# Designing a minibinder against a DUF4262 domain-containing protein

The target is a DUF4262 domain-containing protein from Pseudonocardiaceae.

Target sequence: MCRHCDHPDAREDHERFLREQIKDNGWVVVGIDGDRLYPPWAYTVGLTELGRPELVVTGMDAPQSVLLLNSVAAHFVHAEPSRPGEQVRLRDGPLIEFVELEQPSAHLFKAWEFYEHELRALQIVHADERGRWPWNPAFRGGRGGQPVLGMRAD

Starting binder: YDFLKGLSPEKQIFALSGFFEPSLIRYFYAKTKKEKEKFLKKMEEKVKKAAKVIKKTKDKESKKDFENMKELVELLKKGEDEKAEEKLPFLPDR

Modelled complex:
């Protein structure tokens, strides 16, 4: 994740950094800090070039988001991509379910700049410690905090 | 890696750790010895670069990140893949 690019005029250096990471590894993780209205989120850029949807996580801190996205992205590239609605068990991690984004351009700004209409995305939705999902009113004891950016598959 | 030169040593270590992690994960997904060697080589490159940078800082988190990368590479070079894999959370079942 390129959260360490803190130079004021680093926009062009940031894009070069992203392109070099994509060239070296096939994808890179971009993080967006949360604010008073929105929880943080992170997403991949580069999986589109490999014929895979980009991946998104919301409501998770940056270190864990990077690890989760890298782990699932590697699985998508080297094994089999998960389908919307599929639930996956992660070692030492949460249960996750994939949800297709309805409008990736609204959230994956850097990926949209690179891929435009080729862009497809799946959100990695994660359960809380009690196994509850964001669409359950009891998720995180009712505190919410994980926006779901599309509709669940059947 | 030349874009790293403008960053503090701590930020350079953080960036190198970020480049290292995907190579480590992909090593375990690789199906051939040749591909495993490719990712191990990428990891060694990051450790080698980090070794030059770590001398410029006393930051404890940076030193921990560097030592972790170094330990993982040493385990893989010894063929102790299972021990290295046990240090990775969040892996889906393969």
């Amino acid at each position: 994740m390129c959260r360490h690019c803190d130079h004021p005029d680093a926009r062009e250096d940031h894009e070069r950094f992203l392109r070099e990471q994509i060239k070296d590894n096939g994808w890179v993780v971009v993080g967006i800090d949360g604010d008073r209205l929105y929880p943080p989120w992170a997403y991949t850029v580069g999986l589109t070039e490999l014929g895979r949807p980009e991946l998104v996580v919301t409501g998770m801190d940056a270190p864990q988001s990077v690890l989760l996205l890298n782990s699932v992205a590697a699985h998508f590239v080297h094994a089999e991509p998960s389908r919307p609605g599929e639930q996956v068990r992660l070692r030492d991690g949460p249960l996750i379910e994939f949800v297709e984004l309805e409008q990736p351009s609204a959230h994956l700004f850097k990926a949209w700049e690179f891929y435009e209409h080729e862009l497809r995305a799946l959100q990695i939705v994660h359960a809380d410690e009690r196994g509850r999902w964001p669409w359950n009113p009891a998720f995180r004891g009712g505190r919410g905090g994980q926006p779901v950016l599309g509709m669940r598959a059947d | 890696y030349d874009f790293l030169k403008g960053l503090s040593p701590e930020k350079q270590i953080f960036a190198l750790s970020g480049f290292f992690e995907p190579s480590l994960i992909r090593y375990f997904y690789a199906k051939t010895k040749k591909e495993k060697e490719k990712f191990l080589k990428k990891m060694e490159e990051k450790v080698k670069k980090a070794a030059k940078v770590i001398k410029k800082t006393k930051d404890k988190e940076s030193k921990k990140d560097f030592e972790n990368m170094k330990e993982l590479v040493e385990l893989l070079k010894k063929g102790e893949d299972e021990k290295a894999e046990e240090k990775l959370p969040f892996l889906p079942d393969r």

Every structure and binding effect described here is a computational prediction, not a measurement.

## Trial 1: Phe39Leu

Taken alone, the Phe39Leu variant is predicted to bind about as tightly as the starting design, which remains the baseline. Phe39, in the binder's third helix, only grazes target His78, and leucine makes no lasting contact. Binder Arg26 also lets go of His78, and binder Lys46 loses its salt bridge to target Asp24, suggesting that these contacts are dispensable.

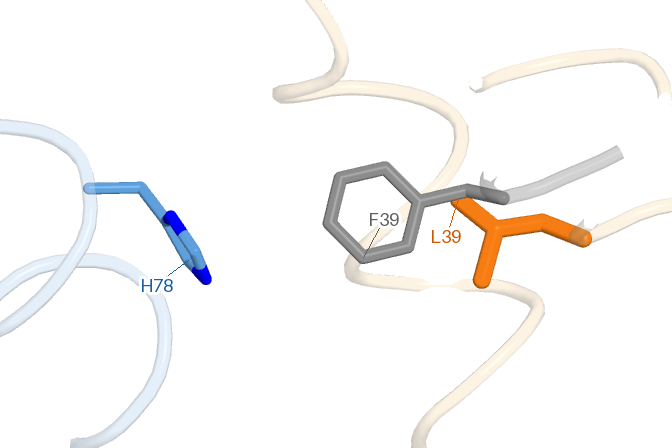
Phe39Leu beside target His78, with the old side chain in gray, the new one in orange and the target in blue. Dashes in these pictures mark polar contacts in a single prediction; the text follows the consensus of the predictions, so the two can differ.

## Trial 2: Glu86Asp

The change Glu86Asp leaves the binder's predicted hold neither tighter nor looser. In helix 5, glutamate brushes target Arg91, whereas the shorter aspartate forms a salt bridge with it. The attraction may simply offset the cost of drawing these charges away from water. The baseline stays.

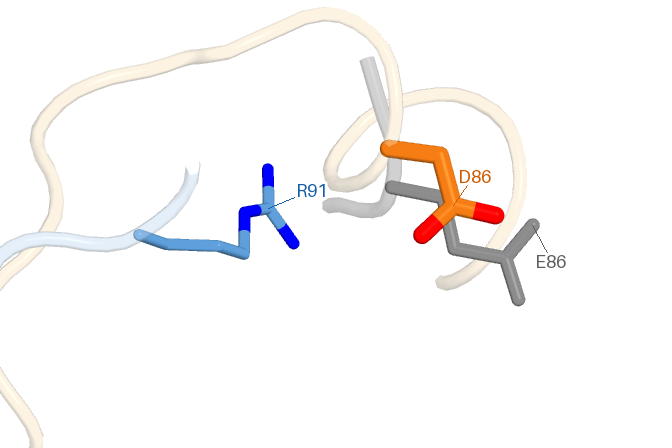
Glu86Asp beside target Arg91.

## Trial 3: Leu91Gly

When Leu91Gly is modeled, the complex is destabilized. Leu91, in the binder's C-terminal loop, hydrogen-bonds backbone to backbone with target Arg91. With glycine that bond disappears, as does the one from binder Leu88 to the same arginine. Glycine has the necessary backbone atoms, but it probably makes the loop too flexible to keep them in place. Leu91 stays.

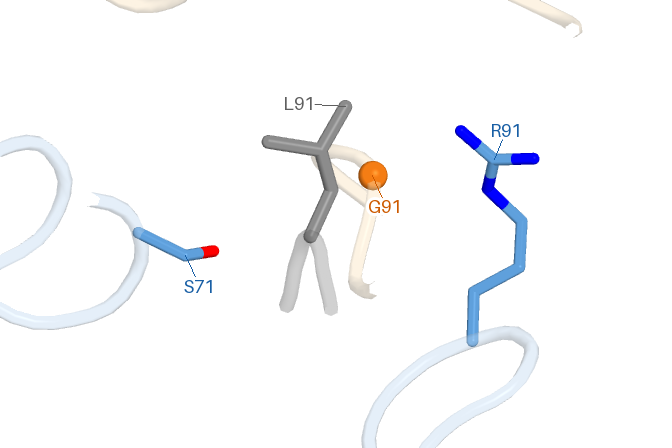
Leu91Gly with target Ser71 and Arg91.

## Trial 4: Leu7Glu + Phe19Glu + Glu21Arg + Glu85Leu

The prediction for Leu7Glu + Phe19Glu + Glu21Arg + Glu85Leu is reduced affinity. In binder helix 2, Phe19 rests against target Phe17 and Gln21, while glutamate keeps only Gln21. Binder Arg21 still touches target Leu67 but hydrogen-bonds to Ser71 instead of Asn70. Binder position 7 stays off the interface, and Leu85 preserves the backbone bond to target Arg91.

Replacing a nonpolar contact with a charge at position 19 is a plausible cost, though no change is isolated. The set is dropped.

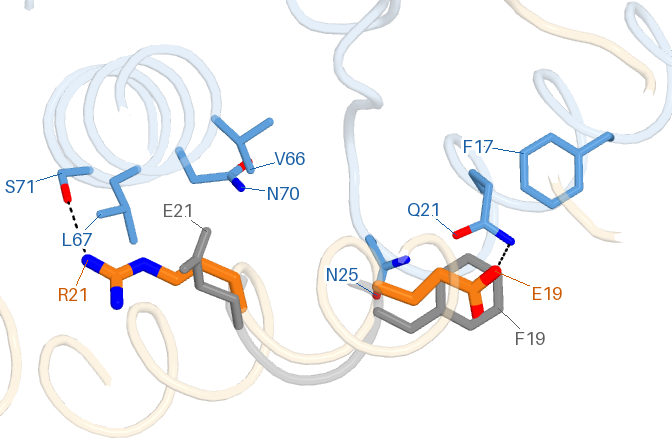
Glu21Arg and Phe19Glu with target residues including Phe17, Gln21, Leu67, Asn70 and Ser71.

## Trial 5: Phe90Val

Compared with the baseline, Phe90Val produces looser predicted binding. From the binder's C-terminal loop, Phe90 nestles among target Gln64, Leu67, Leu68, Asp92, Gly93 and Pro94, and its backbone pairs with that of Arg91. Of these, valine retains only Leu67, while adding a backbone bond to target Ser71. It seems too small to fill the ring's place, and Phe90 stays.

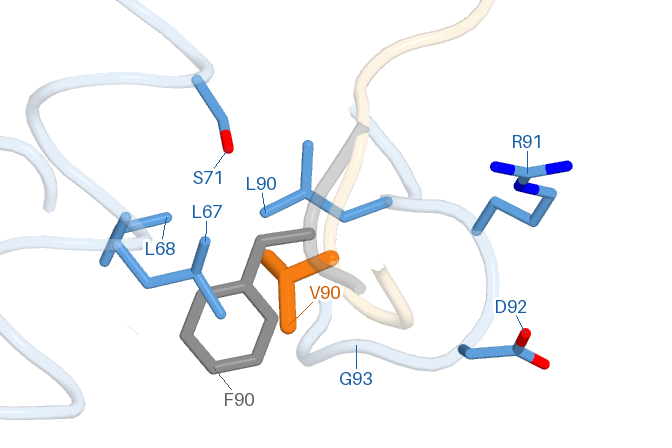
Phe90Val with target Leu67, Leu68, Ser71 and Leu90 through Gly93.

## Trial 6: Arg26Phe + Tyr29Phe + Leu88Met + Phe90Leu

Taken as a whole, the Arg26Phe + Tyr29Phe + Leu88Met + Phe90Leu variant is expected to bind far less tightly than the baseline. It cannot be placed reliably on the target, so only the old contacts offer clues.

In helix 2, phenylalanines cannot reproduce the side-chain hydrogen bonds from Arg26 to target Asn25 and His78, or from Tyr29 to target His75. The binder's loop also loses the Phe90 ring, although Met88 could in principle keep Leu88's backbone bond. Several losses may add up, and none of the changes is kept.

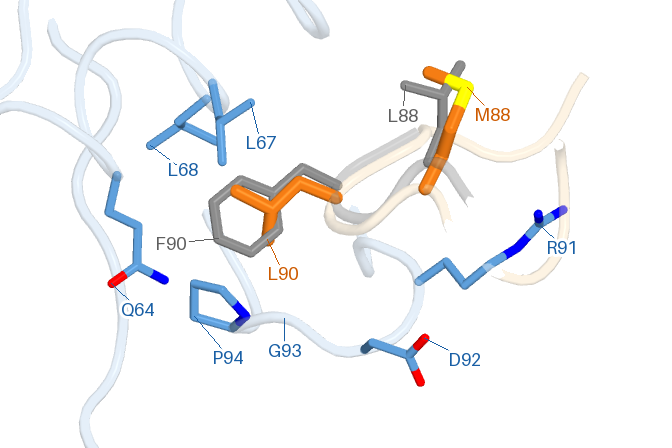
Phe90Leu and Leu88Met with target Gln64, Leu67, Leu68 and Arg91 through Pro94.

## Trial 7: Ala15Ile + Phe39Asp + Glu85Leu + Leu88Ile

With Ala15Ile + Phe39Asp + Glu85Leu + Leu88Ile, the computed hold on the target is far looser, and no dependable binding arrangement emerges. In the baseline, Ala15 makes no steady contact, Phe39 skims target His78, and Glu85 and Leu88 reach target Arg91 through their backbones. These contacts do not explain so large a drop; disturbed packing within the binder is one possibility. The baseline stands.

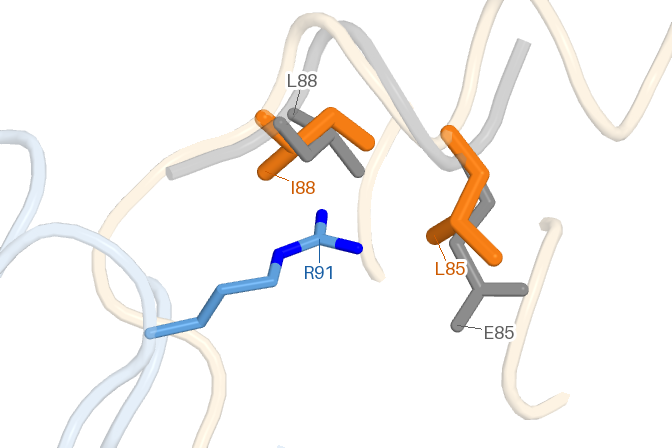
Leu88Ile and Glu85Leu beside target Arg91.

## Trial 8: Phe19Leu

When Phe19Leu is modeled, the complex is stabilized. Leucine touches target Phe17 and Gln21 from helix 2, just as phenylalanine does. The differences appear in binder helix 1, where Phe3 leaves target Glu20 for Asp13 and His14, and Leu4 meets target Phe17. A smaller but still nonpolar side chain may give that helix room to settle. Phe19Leu joins the baseline.

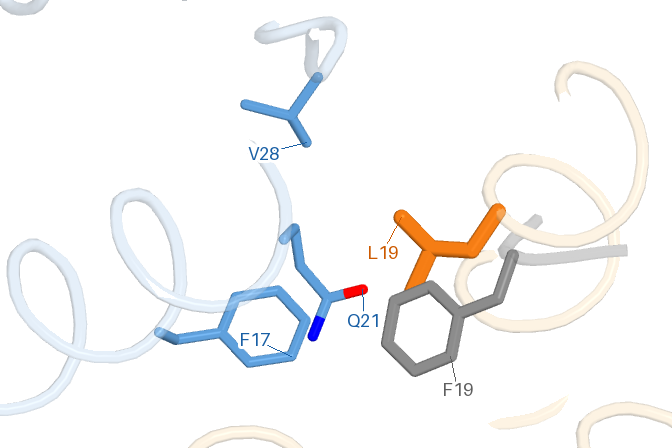
Phe19Leu with target Phe17, Gln21 and Val28.

## Trial 9: Pro22Asp

Pro22Asp is predicted to be strongly affinity-reducing. In the new baseline, Pro22 of helix 2 lies against target Trp27 and Asn70, but the aspartate variant has no trustworthy position on the target. A negative charge is probably unwelcome beside the tryptophan ring, where it could be shielded from water with no countercharge. Pro22 stays.

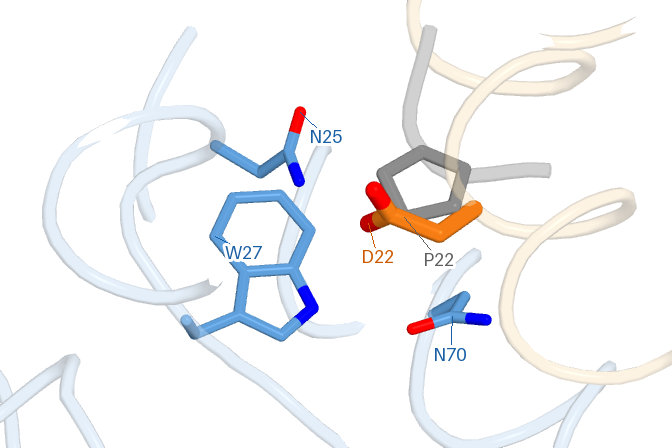
Pro22Asp with target Asn25, Trp27 and Asn70.

## Trial 10: Leu4Ala

Set against the baseline, Leu4Ala gives looser computed binding. Alanine loses the contact that Leu4 makes from helix 1 to target Phe17. In helix 2, binder Phe14 also parts from target Ala62 and Pro63, and binder Gly18 loses its backbone bond to target Asn70. Leucine's nonpolar bulk may help seat both helices, and it is retained.

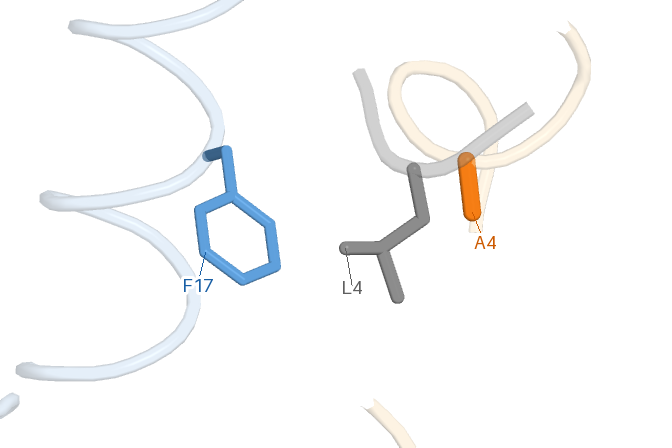
Leu4Ala beside target Phe17.

## Trial 11: Tyr29Phe

Taken alone, the Tyr29Phe variant is predicted to bind less tightly than the baseline. Either ring, projecting from helix 2, lies against target Ala74, His75 and His78, but phenylalanine lacks the hydroxyl and loses the hydrogen bond to His75. Binder Lys46 also loses its salt bridge to target Asp24. Since that loss is tolerated in trial 1, the hydroxyl is the likelier explanation. Tyr29 stays.

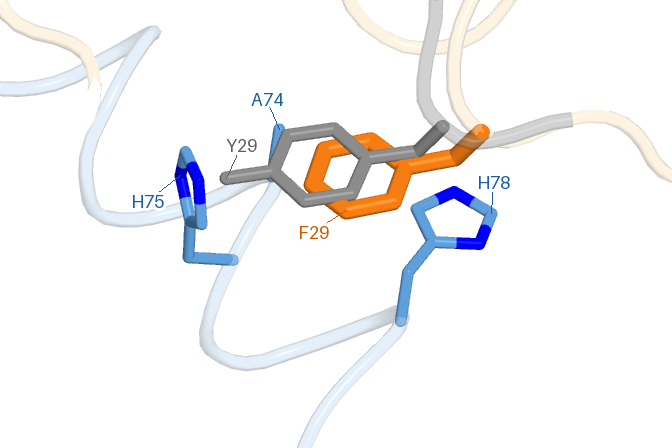
Tyr29Phe with target Ala74, His75 and His78.

## Trial 12: Tyr1Leu + Pro22Ser + Arg26Ser + Tyr29Arg

The predicted effect of Tyr1Leu + Pro22Ser + Arg26Ser + Tyr29Arg is a much looser hold. Binder position 1 remains marginal, and Ser22 hydrogen-bonds to target Asn25 in place of proline's packing. Ser26 loses arginine's grip on target Asn25, Trp27 and His78, while Arg29 keeps only His78 among tyrosine's partners. This thinning of the helix 2 interface probably explains the drop, though no single change can be blamed. The set is discarded.

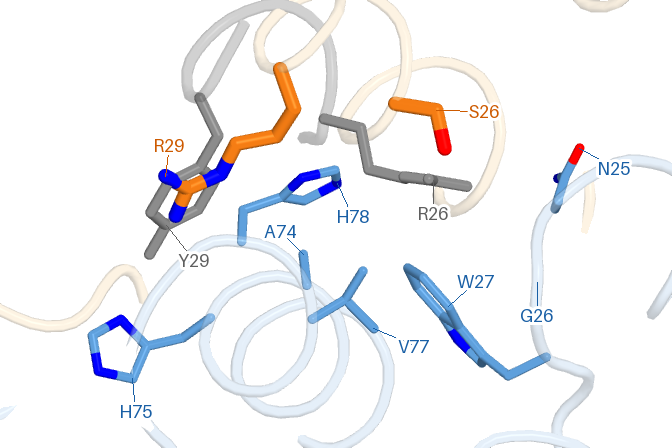
Tyr29Arg and Arg26Ser with target residues including Asn25, Trp27, Ala74, His75 and His78.

## Trial 13: Arg26Gly + Tyr29Glu + Pro92Val + Asp93Ser

When Arg26Gly + Tyr29Glu + Pro92Val + Asp93Ser is modeled, the complex is greatly destabilized, and its arrangement is too uncertain to read. Helix 2 gives up the side chains that cover target Trp27, His75 and His78, and glycine may weaken the helix itself. The binder's tail loses Pro92, which rests on target His75 and Leu90, and the more peripheral Asp93. The effects cannot be separated, and the baseline is unchanged.

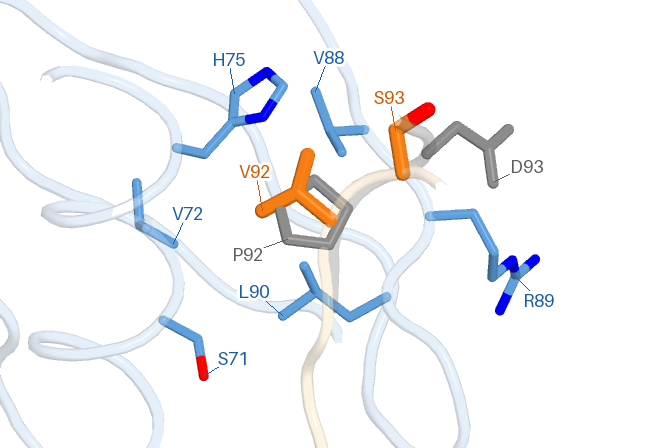
Pro92Val and Asp93Ser with target residues including Ser71, His75, Arg89 and Leu90.

## Trial 14: Leu91Gln

Leu91Gln is predicted to be strongly affinity-enhancing. Glutamine preserves the loop's backbone pairing with target Arg91 and adds a hydrogen bond to target Ser71, which leucine's side chain cannot offer. Nearby, binder Pro89 gains contact with target Asp92. The amide plausibly fastens the loop to the target's helix as well as its neighboring loop, outweighing the bonds that binder Lys42 and Lys46 lose to target Asp24. Leu91Gln joins the baseline.

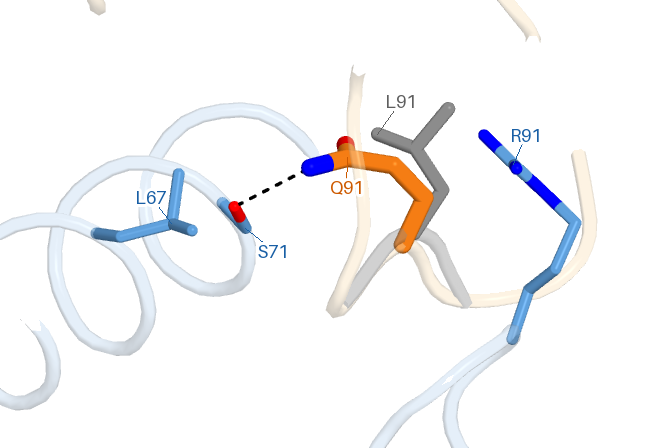
Leu91Gln with target Leu67, Ser71 and Arg91.

## Trial 15: Tyr1Ser + Phe3Tyr + Pro22Asn + Leu88Val

Compared with the baseline, Tyr1Ser + Phe3Tyr + Pro22Asn + Leu88Val produces tighter predicted binding. At the binder's N-terminus, Ser1 settles against target Phe17, and Tyr3 keeps target Asp13, His14 and Phe17 but leaves Cys2. Binder Asn22 trades target Asn70 for Trp27 and hydrogen-bonds to the backbone of Asn25, while Val88 retains the backbone bond to target Arg91. Among other shifts, binder Phe14 gains target Val66 and binder Leu19 loses target Phe17.

Asparagine's neutral amide may suit position 22 where aspartate's charge does not, but the credit belongs to the whole set, which is carried forward.

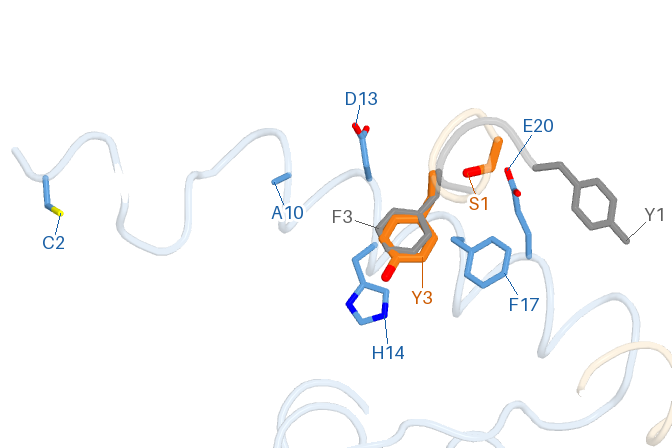
Phe3Tyr and Tyr1Ser with target residues including Cys2, Asp13, His14, Phe17 and Glu20.

## The resulting design

The best design overall carries Tyr1Ser + Phe3Tyr + Phe19Leu + Pro22Asn + Leu88Val + Leu91Gln. It is predicted to bind far better than the starting design, with a confidently modeled interface.

Final binder: SDYLKGLSPEKQIFALSGLFENSLIRYFYAKTKKEKEKFLKKMEEKVKKAAKVIKKTKDKESKKDFENMKELVELLKKGEDEKAEEKVPFQPDR

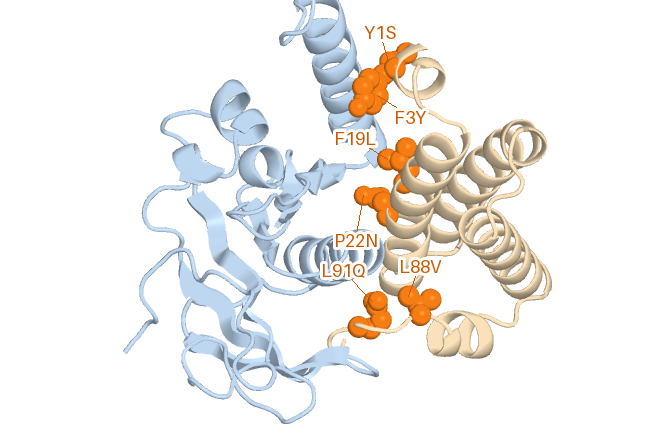
The final complex, with the target in pale blue, the binder in pale orange and the side chains that differ from the start as orange spheres.

## What this target wants from a binder

In the binder's C-terminal loop, the predictions favor a backbone that pairs with target Arg91, a large aromatic ring at position 90 against target Leu67 and Leu68, and glutamine at 91 to hydrogen-bond with target Ser71.

Along helix 2, they favor tyrosine at 29 for its bond to target His75, and leucine over phenylalanine at 19. Arginine at 26 and asparagine at 22 appear to suit target Asn25 and Trp27, though that evidence comes from combined changes. In helix 1, they favor leucine at 4 against target Phe17.

The predictions argue against glycine at 91, smaller side chains at 4 and 90, a negative charge at 22, and replacing Arg26 and Tyr29 together. An added salt bridge to target Arg91 brings no clear computed benefit, so close nonpolar packing and well-placed hydrogen bonds look like the better investment.